User: A single phenylalanine sits on a helix in this site on GlpE, a thiosulfate sulfurtransferase from Gammaproteobacteria, and a nanobody is modelled against it.

The target sequence: MKKFSTVTVTGMPELLAADDALLLDCRLLRDYREGHIENAMHAHDDLVESLIKKADKATPLVIYCYHGHSSEHLAELFGNFGFQNVYSVEGGYARWLESRPPA

The starting nanobody: QVQLVESGGGLVQAGGSLRLSCAASGITSNPIGKGWYRQAPGKERELVAGIIVRTEMTYYADSVKGRFTISRDNAKNTVYLQMNSLKPEDTAVYYCAASISFTLGQLYWGQGTQVTVSS

Co-folded model of the target and the binder:
């Protein structure tokens, strides 16, 4: 049984409305620095370990990667450690970019 | 190059025990995470147990909690799976896995070792 749920780009704002919700970008650091979803934290190894060790397990975690595949692996890891509200973004950063209005 | 080599598989009667070992060399000698997966015929590969190297925090599939224990020997770059109270349902090829980084979620795999539990 999966230890996480999926969410669409259009479903993200409701999840992120919680004061303690975290948005995690698990793409490479270089790509994160070139552009990322507003308020996303880069899911580098130290952050992931710190969250697993210290964070409240009820903390909502919304995780995205390039296309929605690698984020499922990280989401599963958090779920294995008891996080109760873990979501992987379908389509990842690529889908989020497609959903943005033209400038 | 990544090399993970499993050992310790075999045939055992239900209720018995086996200890699997996984030795790592090359790039995976300094992984951030290590784990065990298994795949029974006609089924998808599934998580059995994992450990985060730096924190030594462990996690287990529900089906093996209380029966299996993951551990590691830092000096030998080896991870173990102690399997107790084995059931026929545990019959599978067991794969060692290692992760270098949580970013991108890439896992490196061994070739697998067969575990067969007879009734």
């Amino acid at each position: 049984m999966k230890k996480f749920s999926t969410v669409t780009v259009t479903g993200m704002p409701e999840l992120l409305a919680a004061d303690d919700a975290l948005l995690l970008d698990c793409r490479l650091l270089r790509d994160y620095r070139e552009g990322h979803i507003e308020n996303a934290m880069h899911a580098h190894d130290d952050l992931v370990e710190s969250l697993i060790k210290k964070a409240d397990k009820a903390t909502p975690l919304v995780i995205y990667c390039y296309h929605g595949h690698s984020s499922e692996h990280l989401a599963e890891l958090f779920g294995n450690f008891g996080f109760q509200n873990v979501y992987s973004v379908e389509g990842g950063y690529a889908r989020w970019l497609e959903s943005r209005p033209p400038a | 190059q990544v090399q993970l080599v499993e050992s310790g598989g075999g045939l055992v009667q239900a209720g018995g025990s086996l200890r699997l070992s996984c030795a790592a060399s090359g790039i995976t000698s300094n992984p951030i995470g290590k784990g065990w997966y298994r795949q029974a015929p006609g089924k998808e590969r599934e998580l059995v147990a994992g450990i985060i190297v730096r924190t030594e925090m462990t996690y287990y599939a529900d089906s093996v909690k209380g029966r299996f224990t993951i551990s590691r020997d830092n000096a030998k770059n080896t991870v173990y799976l102690q399997m107790n109270s084995l059931k026929p349902e545990d019959t599978a090829v067991y794969y060692c896995a290692a992760s270098i980084s949580f970013t991108l979620g890439q896992l490196y795999w061994g070739q697998g070792t067969q575990v067969t539990v007879s009734s």

How do they meet?

Reply: That phenylalanine, the target's F81, lies under the nanobody's CDR2, which also reaches the target's D46, E49, I52 and K53. CDR1 touches the target's D45, while CDR3 runs from there toward its C26 and L28. Numbering is sequential along each chain, not an antibody scheme. All structures and binding outcomes here are computed, and none has been measured.

User: Every mutation is in the nanobody, and each mutant is built on the running best. What does I52D with M57F do?

Reply: It is predicted to diminish binding sharply. The binder's I52 and M57 both rest against the target's I52 and F81, and the mutant has no reliable placement. An aspartate on that greasy patch, near the target's E49, is a plausible cause, though the bulkier F57 may contribute.

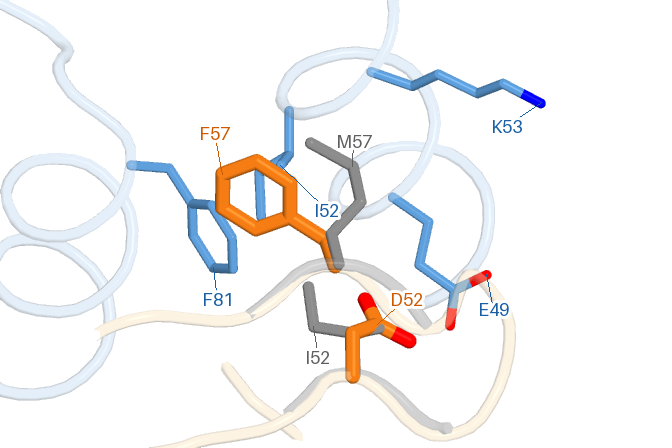
M57F and I52D are laid onto the earlier pose by the target's E49, I52, K53 and F81, with old side chains gray, new ones orange and target residues blue. Each close-up shows one of several predicted models, with close polar atoms joined by dashes; a bond that most other predictions lack is treated as absent in the text.

User: How about I52T, R54S and L104F?

Reply: Again, predicted binding is greatly diminished. The model cannot settle on a pose, so the new contacts are unknown. The mutant shrinks the hydrophobic side chain at 52, removes the arginine that forms salt bridges with the target's D46 and E49, and enlarges a leucine lying against its L28 and Y66. Any of these could matter.

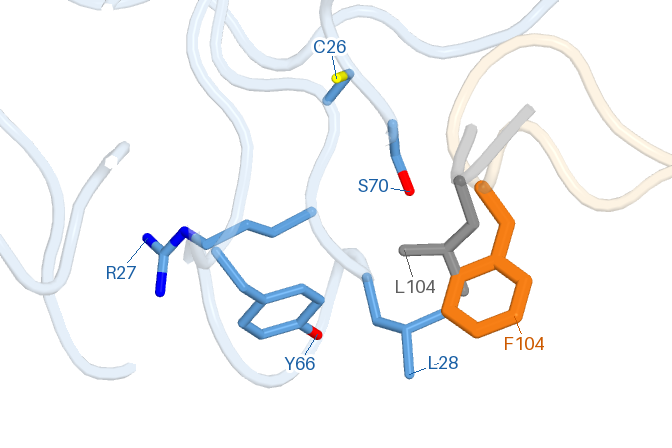
L104F is shown with the target's C26, R27, L28, Y66 and S70.

User: And I32V, R54K and L104T?

Reply: Predicted binding stays about level. K54 keeps the salt bridges to the target's D46 and E49. V32 only grazes the target's D45, and T104 gives up the leucine's packing and backbone hydrogen bonds, while the binder's T103 picks up the target's A43 and H44. The starting design remains the running best.

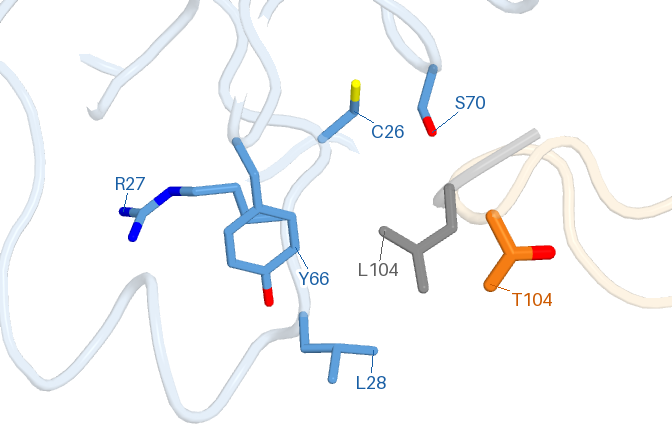
L104T appears beside the target's C26, R27, L28, Y66 and S70.

User: What happens with I52L and T103I?

Reply: The pair is predicted to boost binding, and it becomes the running best. L52 keeps the target's I52 and F81 but leaves its E49. Position 103 trades the target's R27 for L28, H42 and H44. Both shifts move nonpolar side chains away from charged partners, which may help, but their shares cannot be separated.

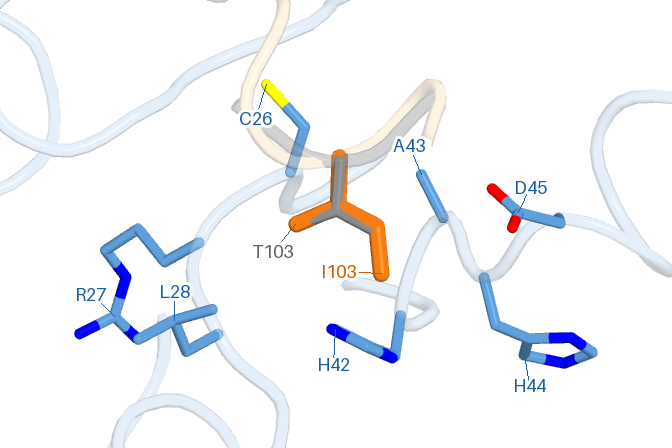
T103I is drawn among the target's C26, R27, L28, H42, A43, H44 and D45.

User: From there, what about I32K and L104F?

Reply: They diminish predicted binding. K32 lies against the target's D45, as the isoleucine does, without forming a salt bridge. F104 keeps the target's L28 but loses the backbone hydrogen bond to S70. The binder's R54 and I103 also shed some packing, so the neighbours may be disturbed.

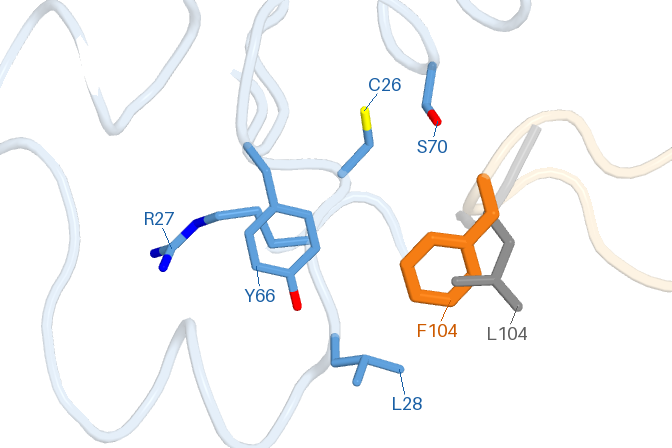
L104F is seen against the target's C26, R27, L28, Y66 and S70.

User: Suppose CDR3 takes F102V, I103V and L104I.

Reply: Binding is predicted to diminish. V102 retains the backbone hydrogen bond to the target's D45, but swaps E49 and L77 for H44 and L74. V103 loses the target's H42 and H44, and I104 loses its L28. The shorter side chains may fill this surface less well.

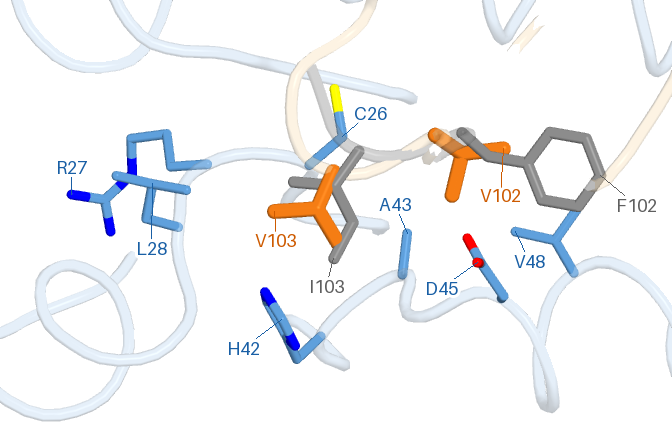
F102V and I103V are shown with the target's C26, R27, L28, H42, A43, D45 and V48.

User: What does Y59K do alone?

Reply: It is predicted to diminish binding severely. The tyrosine lies across the target's L77, N80 and F81. Lysine keeps the latter two, loses L77 and brings a positive charge close to the target's K3. Repulsion and the loss of a broad aromatic face are both likely costs.

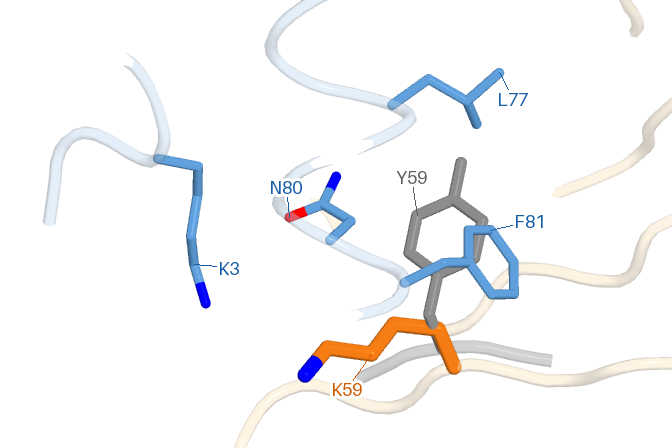
Y59K is drawn near the target's K3, L77, N80 and F81.

User: And R54K by itself?

Reply: Here the prediction is diminished binding. Arginine bridges the target's D46 and E49, whereas lysine hardly reaches them. Lysine does hold those bridges in the earlier mutant with I32V and L104T, so it seems a less dependable substitute, perhaps because arginine's longer, forked tip spans two acids more easily.

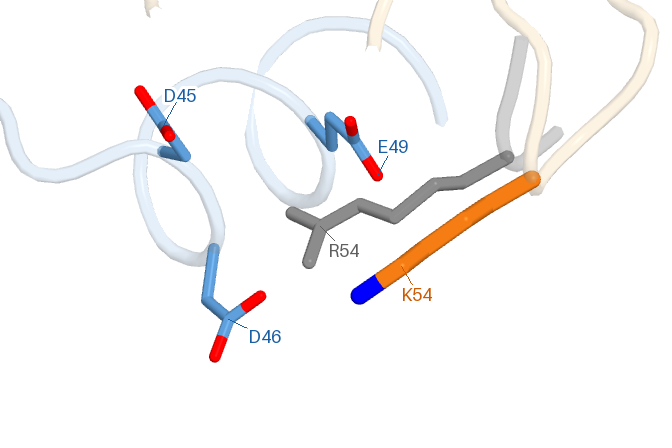
R54K appears with the target's D45, D46 and E49.

User: How does R54Q with Y59F fare?

Reply: This mutant is predicted to diminish binding. Neutral Q54 makes no salt bridges and just brushes the target's E49. F59 keeps the tyrosine's packing on the target's L77, N80 and F81. That points toward position 54, although neither mutation is tested alone.

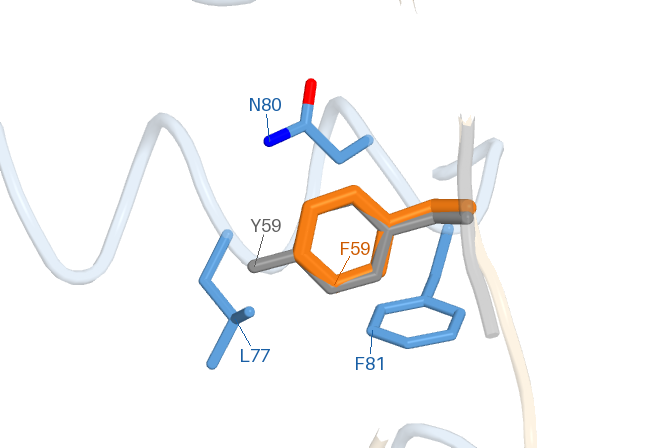
Y59F is shown beside the target's L77, N80 and F81.

User: What about T55I?

Reply: A boost in binding is predicted, and T55I joins the running best. Threonine touches only the target's E49, while isoleucine also reaches its I52 and K53. The binder's Y59 slips off the target's L77, but the added nonpolar packing along the helix apparently outweighs that.

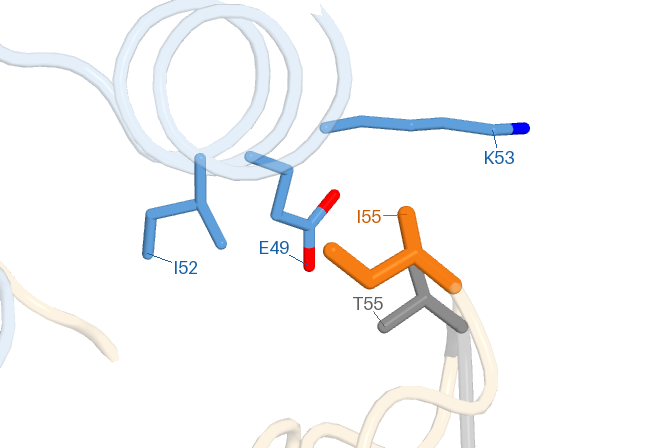
T55I is drawn against the target's E49, I52 and K53.

User: What is the effect of L104S?

Reply: Predicted binding is essentially unchanged, and the running best keeps its leucine. That residue packs against the target's L28 and Y66 and hydrogen bonds through its backbone to S70, whereas serine makes no lasting contact. Those interactions evidently contribute little overall.

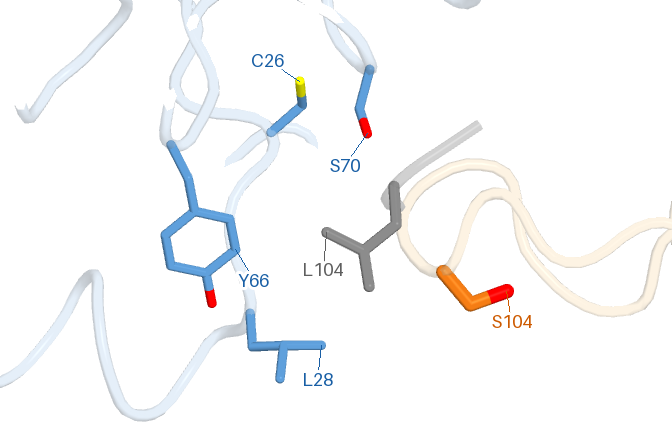
L104S appears near the target's C26, L28, Y66 and S70.

User: And M57E, I103M and G105P together?

Reply: Together they are predicted to boost binding, and all are carried forward. E57 still lies against the target's I52 and F81, though no longer K53. M103 keeps the target's C26 and exchanges L28 for H42, A43 and H44. Proline packs against the target's H73, which glycine scarcely meets, and may stiffen CDR3. The binder's L104 leaves the target's L28 and Y66. No single mutation can take the credit.

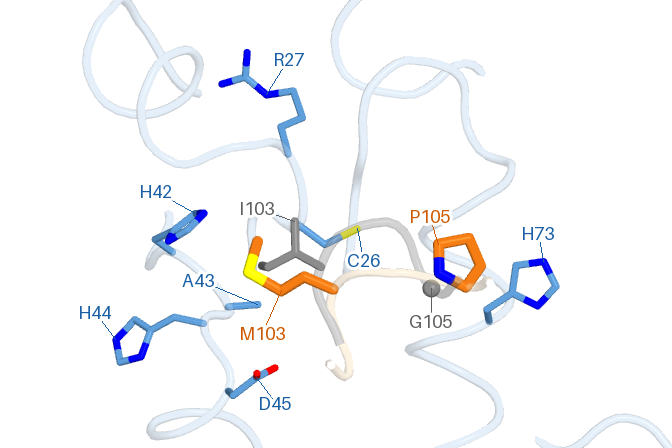
I103M and G105P are shown among the target's C26, R27, H42, A43, H44, D45 and H73.

User: What comes of I32V, F102L and M103I?

Reply: They boost predicted binding, giving a new running best. L102 preserves the phenylalanine's backbone hydrogen bond to the target's D45 and its packing on D45, V48, E49 and L77. I103 trades the target's H42 for L74, and V32 draws back from its D45 and E49. The binder's L104 gains a backbone hydrogen bond to the target's H73, while S101 loses its bond to D45. CDR3 may simply seat better as a whole.

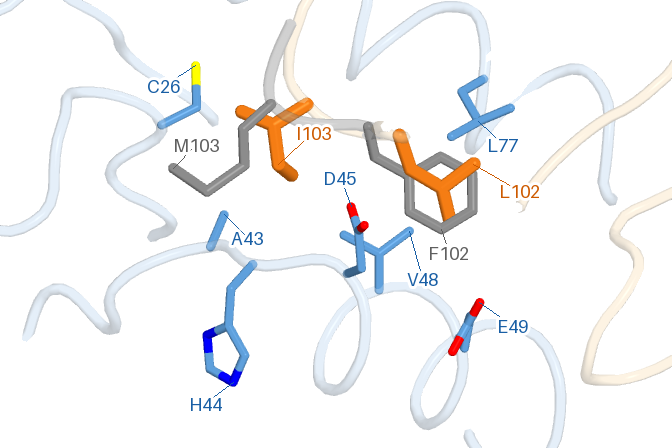
F102L and M103I are drawn with the target's C26, A43, H44, D45, V48, E49 and L77.

User: How does E57L compare?

Reply: Leucine there is predicted to diminish binding. Glutamate packs against the target's I52 and F81, but leucine only skims them, and the binder's L104 loses its hydrogen bond to the target's H73. Methionine also packs here, so an unbranched stem may matter more than hydrophobicity.

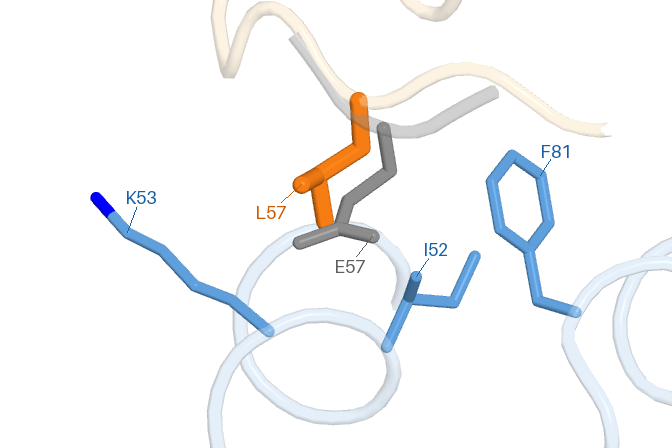
E57L is seen beside the target's I52, K53 and F81.

User: What about R54I with L102I?

Reply: Predicted binding diminishes steeply. I54 touches the target's E49 but cannot form salt bridges with it or D46. I102 keeps the leucine's contacts, while the binder's S101 and I103 gain hydrogen bonds to the target's D45, and I103 leaves C26. The missing positive charge is the likelier culprit, though it is not isolated.

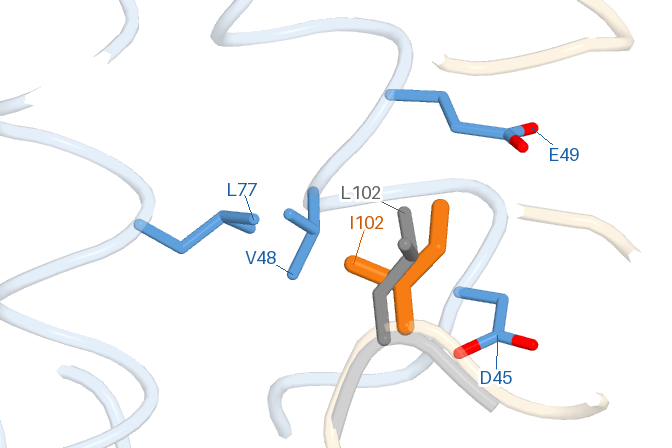
L102I is shown with the target's D45, V48, E49 and L77.

User: And I55F, Y59R and I103F?

Reply: That combination is predicted to diminish binding heavily, and no trustworthy pose emerges. It puts large rings where isoleucines fit against the target's helix at I52 and its loop at A43 and H44. It also places a positive charge at 59, as Y59K does. Crowding and repulsion are possible explanations, with no contacts to confirm them.

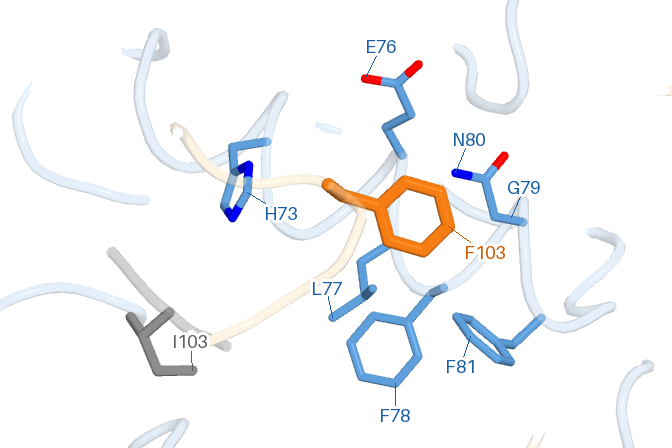
I103F is laid onto the earlier pose, with the target's H73, E76, L77, F78, G79, N80 and F81 drawn.

User: What do V32I, Y59S and L102I give?

Reply: They give diminished predicted binding. I32 regains packing on the target's D45, and I102 has the same partners as leucine. S59 keeps the target's F81 but loses N80, which the binder's framework residue L47 now touches. The binder's S101 and I103 again gain hydrogen bonds to the target's D45. Losing the ring at 59 may outweigh these gains, but I102 could also be a cost.

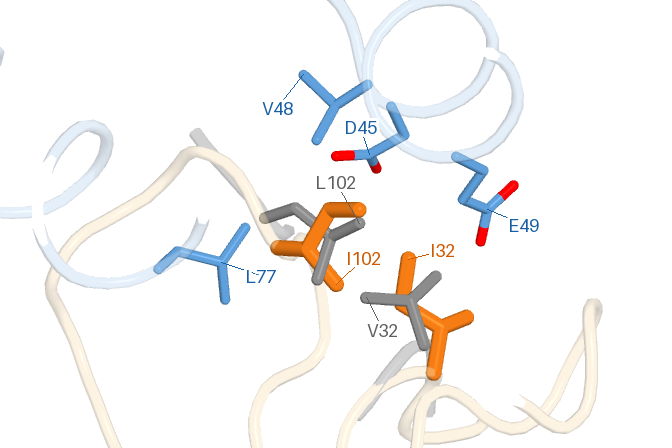
L102I and V32I appear by the target's D45, V48, E49 and L77.

User: How about I55V, S101K and P105R?

Reply: Binding is predicted to diminish by a wide margin. V55 no longer reaches the target's I52, K101 makes no salt bridge with the nearby D45, and R105 packs on H73 as proline does. The binder's I103 leaves the target's C26, and L104 loses its bond to H73, suggesting that CDR3 shifts. New bonds, including a salt bridge from the binder's E57 to the target's K53, do not compensate.

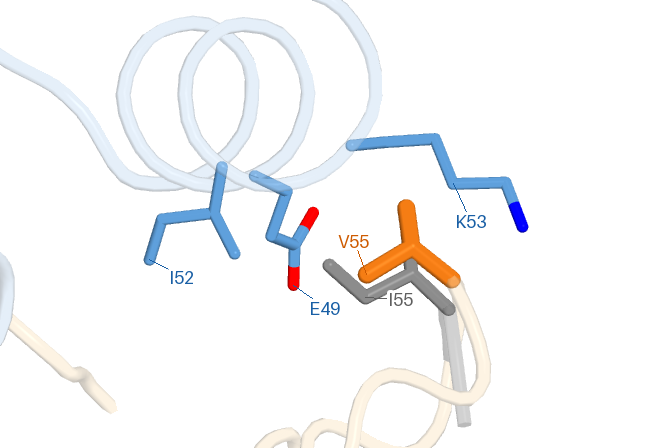
I55V is drawn against the target's E49, I52 and K53.

User: And S101L alone?

Reply: It is predicted to diminish binding drastically. Both serine and leucine make only glancing contact with the target's D45, so the damage seems indirect. The binder's L102 loses the target's V48, and I103 loses C26 and A43 despite gaining a backbone hydrogen bond to D45. A large side chain at 101 probably distorts the loop.

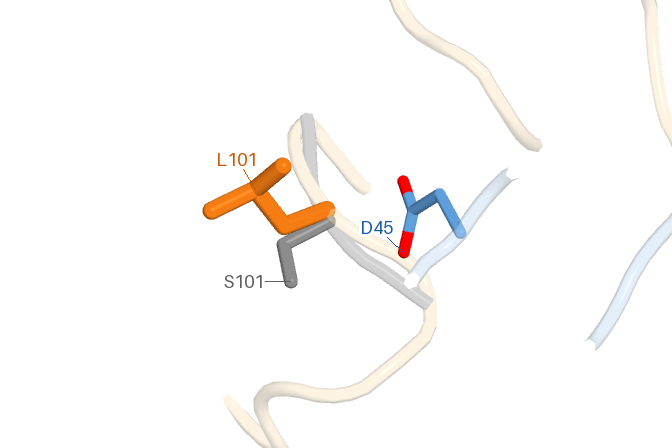
S101L is shown next to the target's D45.

User: Which design comes out on top?

Reply: It is the one carrying I32V, I52L, T55I, M57E, F102L, T103I and G105P. It has a confidently modelled interface and is predicted to bind far better than the start.

Its sequence: QVQLVESGGGLVQAGGSLRLSCAASGITSNPVGKGWYRQAPGKERELVAGILVRIEETYYADSVKGRFTISRDNAKNTVYLQMNSLKPEDTAVYYCAASISLILPQLYWGQGTQVTVSS

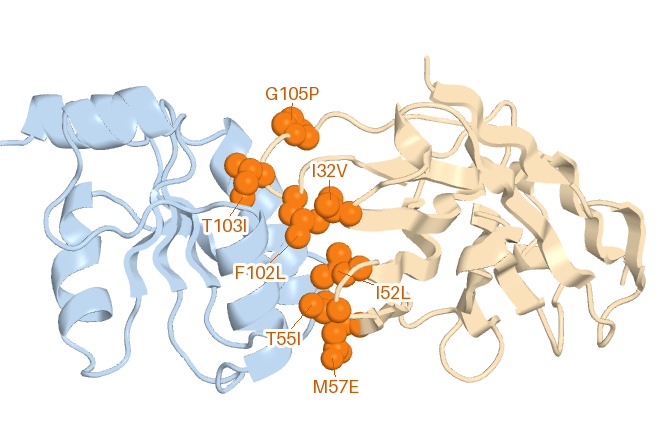
The whole final complex shows the target in pale blue and the binder in pale orange, with side chains that differ from the start as orange spheres.

User: So what does this target want from a binder?

Reply: In CDR2, the predictions favor arginine at 54 to bridge the target's D46 and E49, with nonpolar packing beside it. Leucine at 52 and isoleucine at 55 cover the target's I52, an unbranched stem at 57 reaches its I52 and F81, and an aromatic ring at 59 lies on its N80 and F81.

In CDR3, they favor a small residue at 101 and a hydrophobic one such as leucine at 102, packing on the target's V48 and L77 with its backbone bonded to D45. A medium-sized nonpolar side chain at 103 meets the target's C26, A43 and H44, and proline at 105 meets its H73. Several of these preferences come from combined mutations and are less certain. Position 104 tolerates a small polar residue, at least before proline arrives at 105.

The predictions argue against replacing the arginine at 54, putting positive charge at 59 or adding bulk at 101, and more tentatively against polar residues at 52. Extra hydrogen bonds to the target's D45 do not make up for lost packing or salt bridges.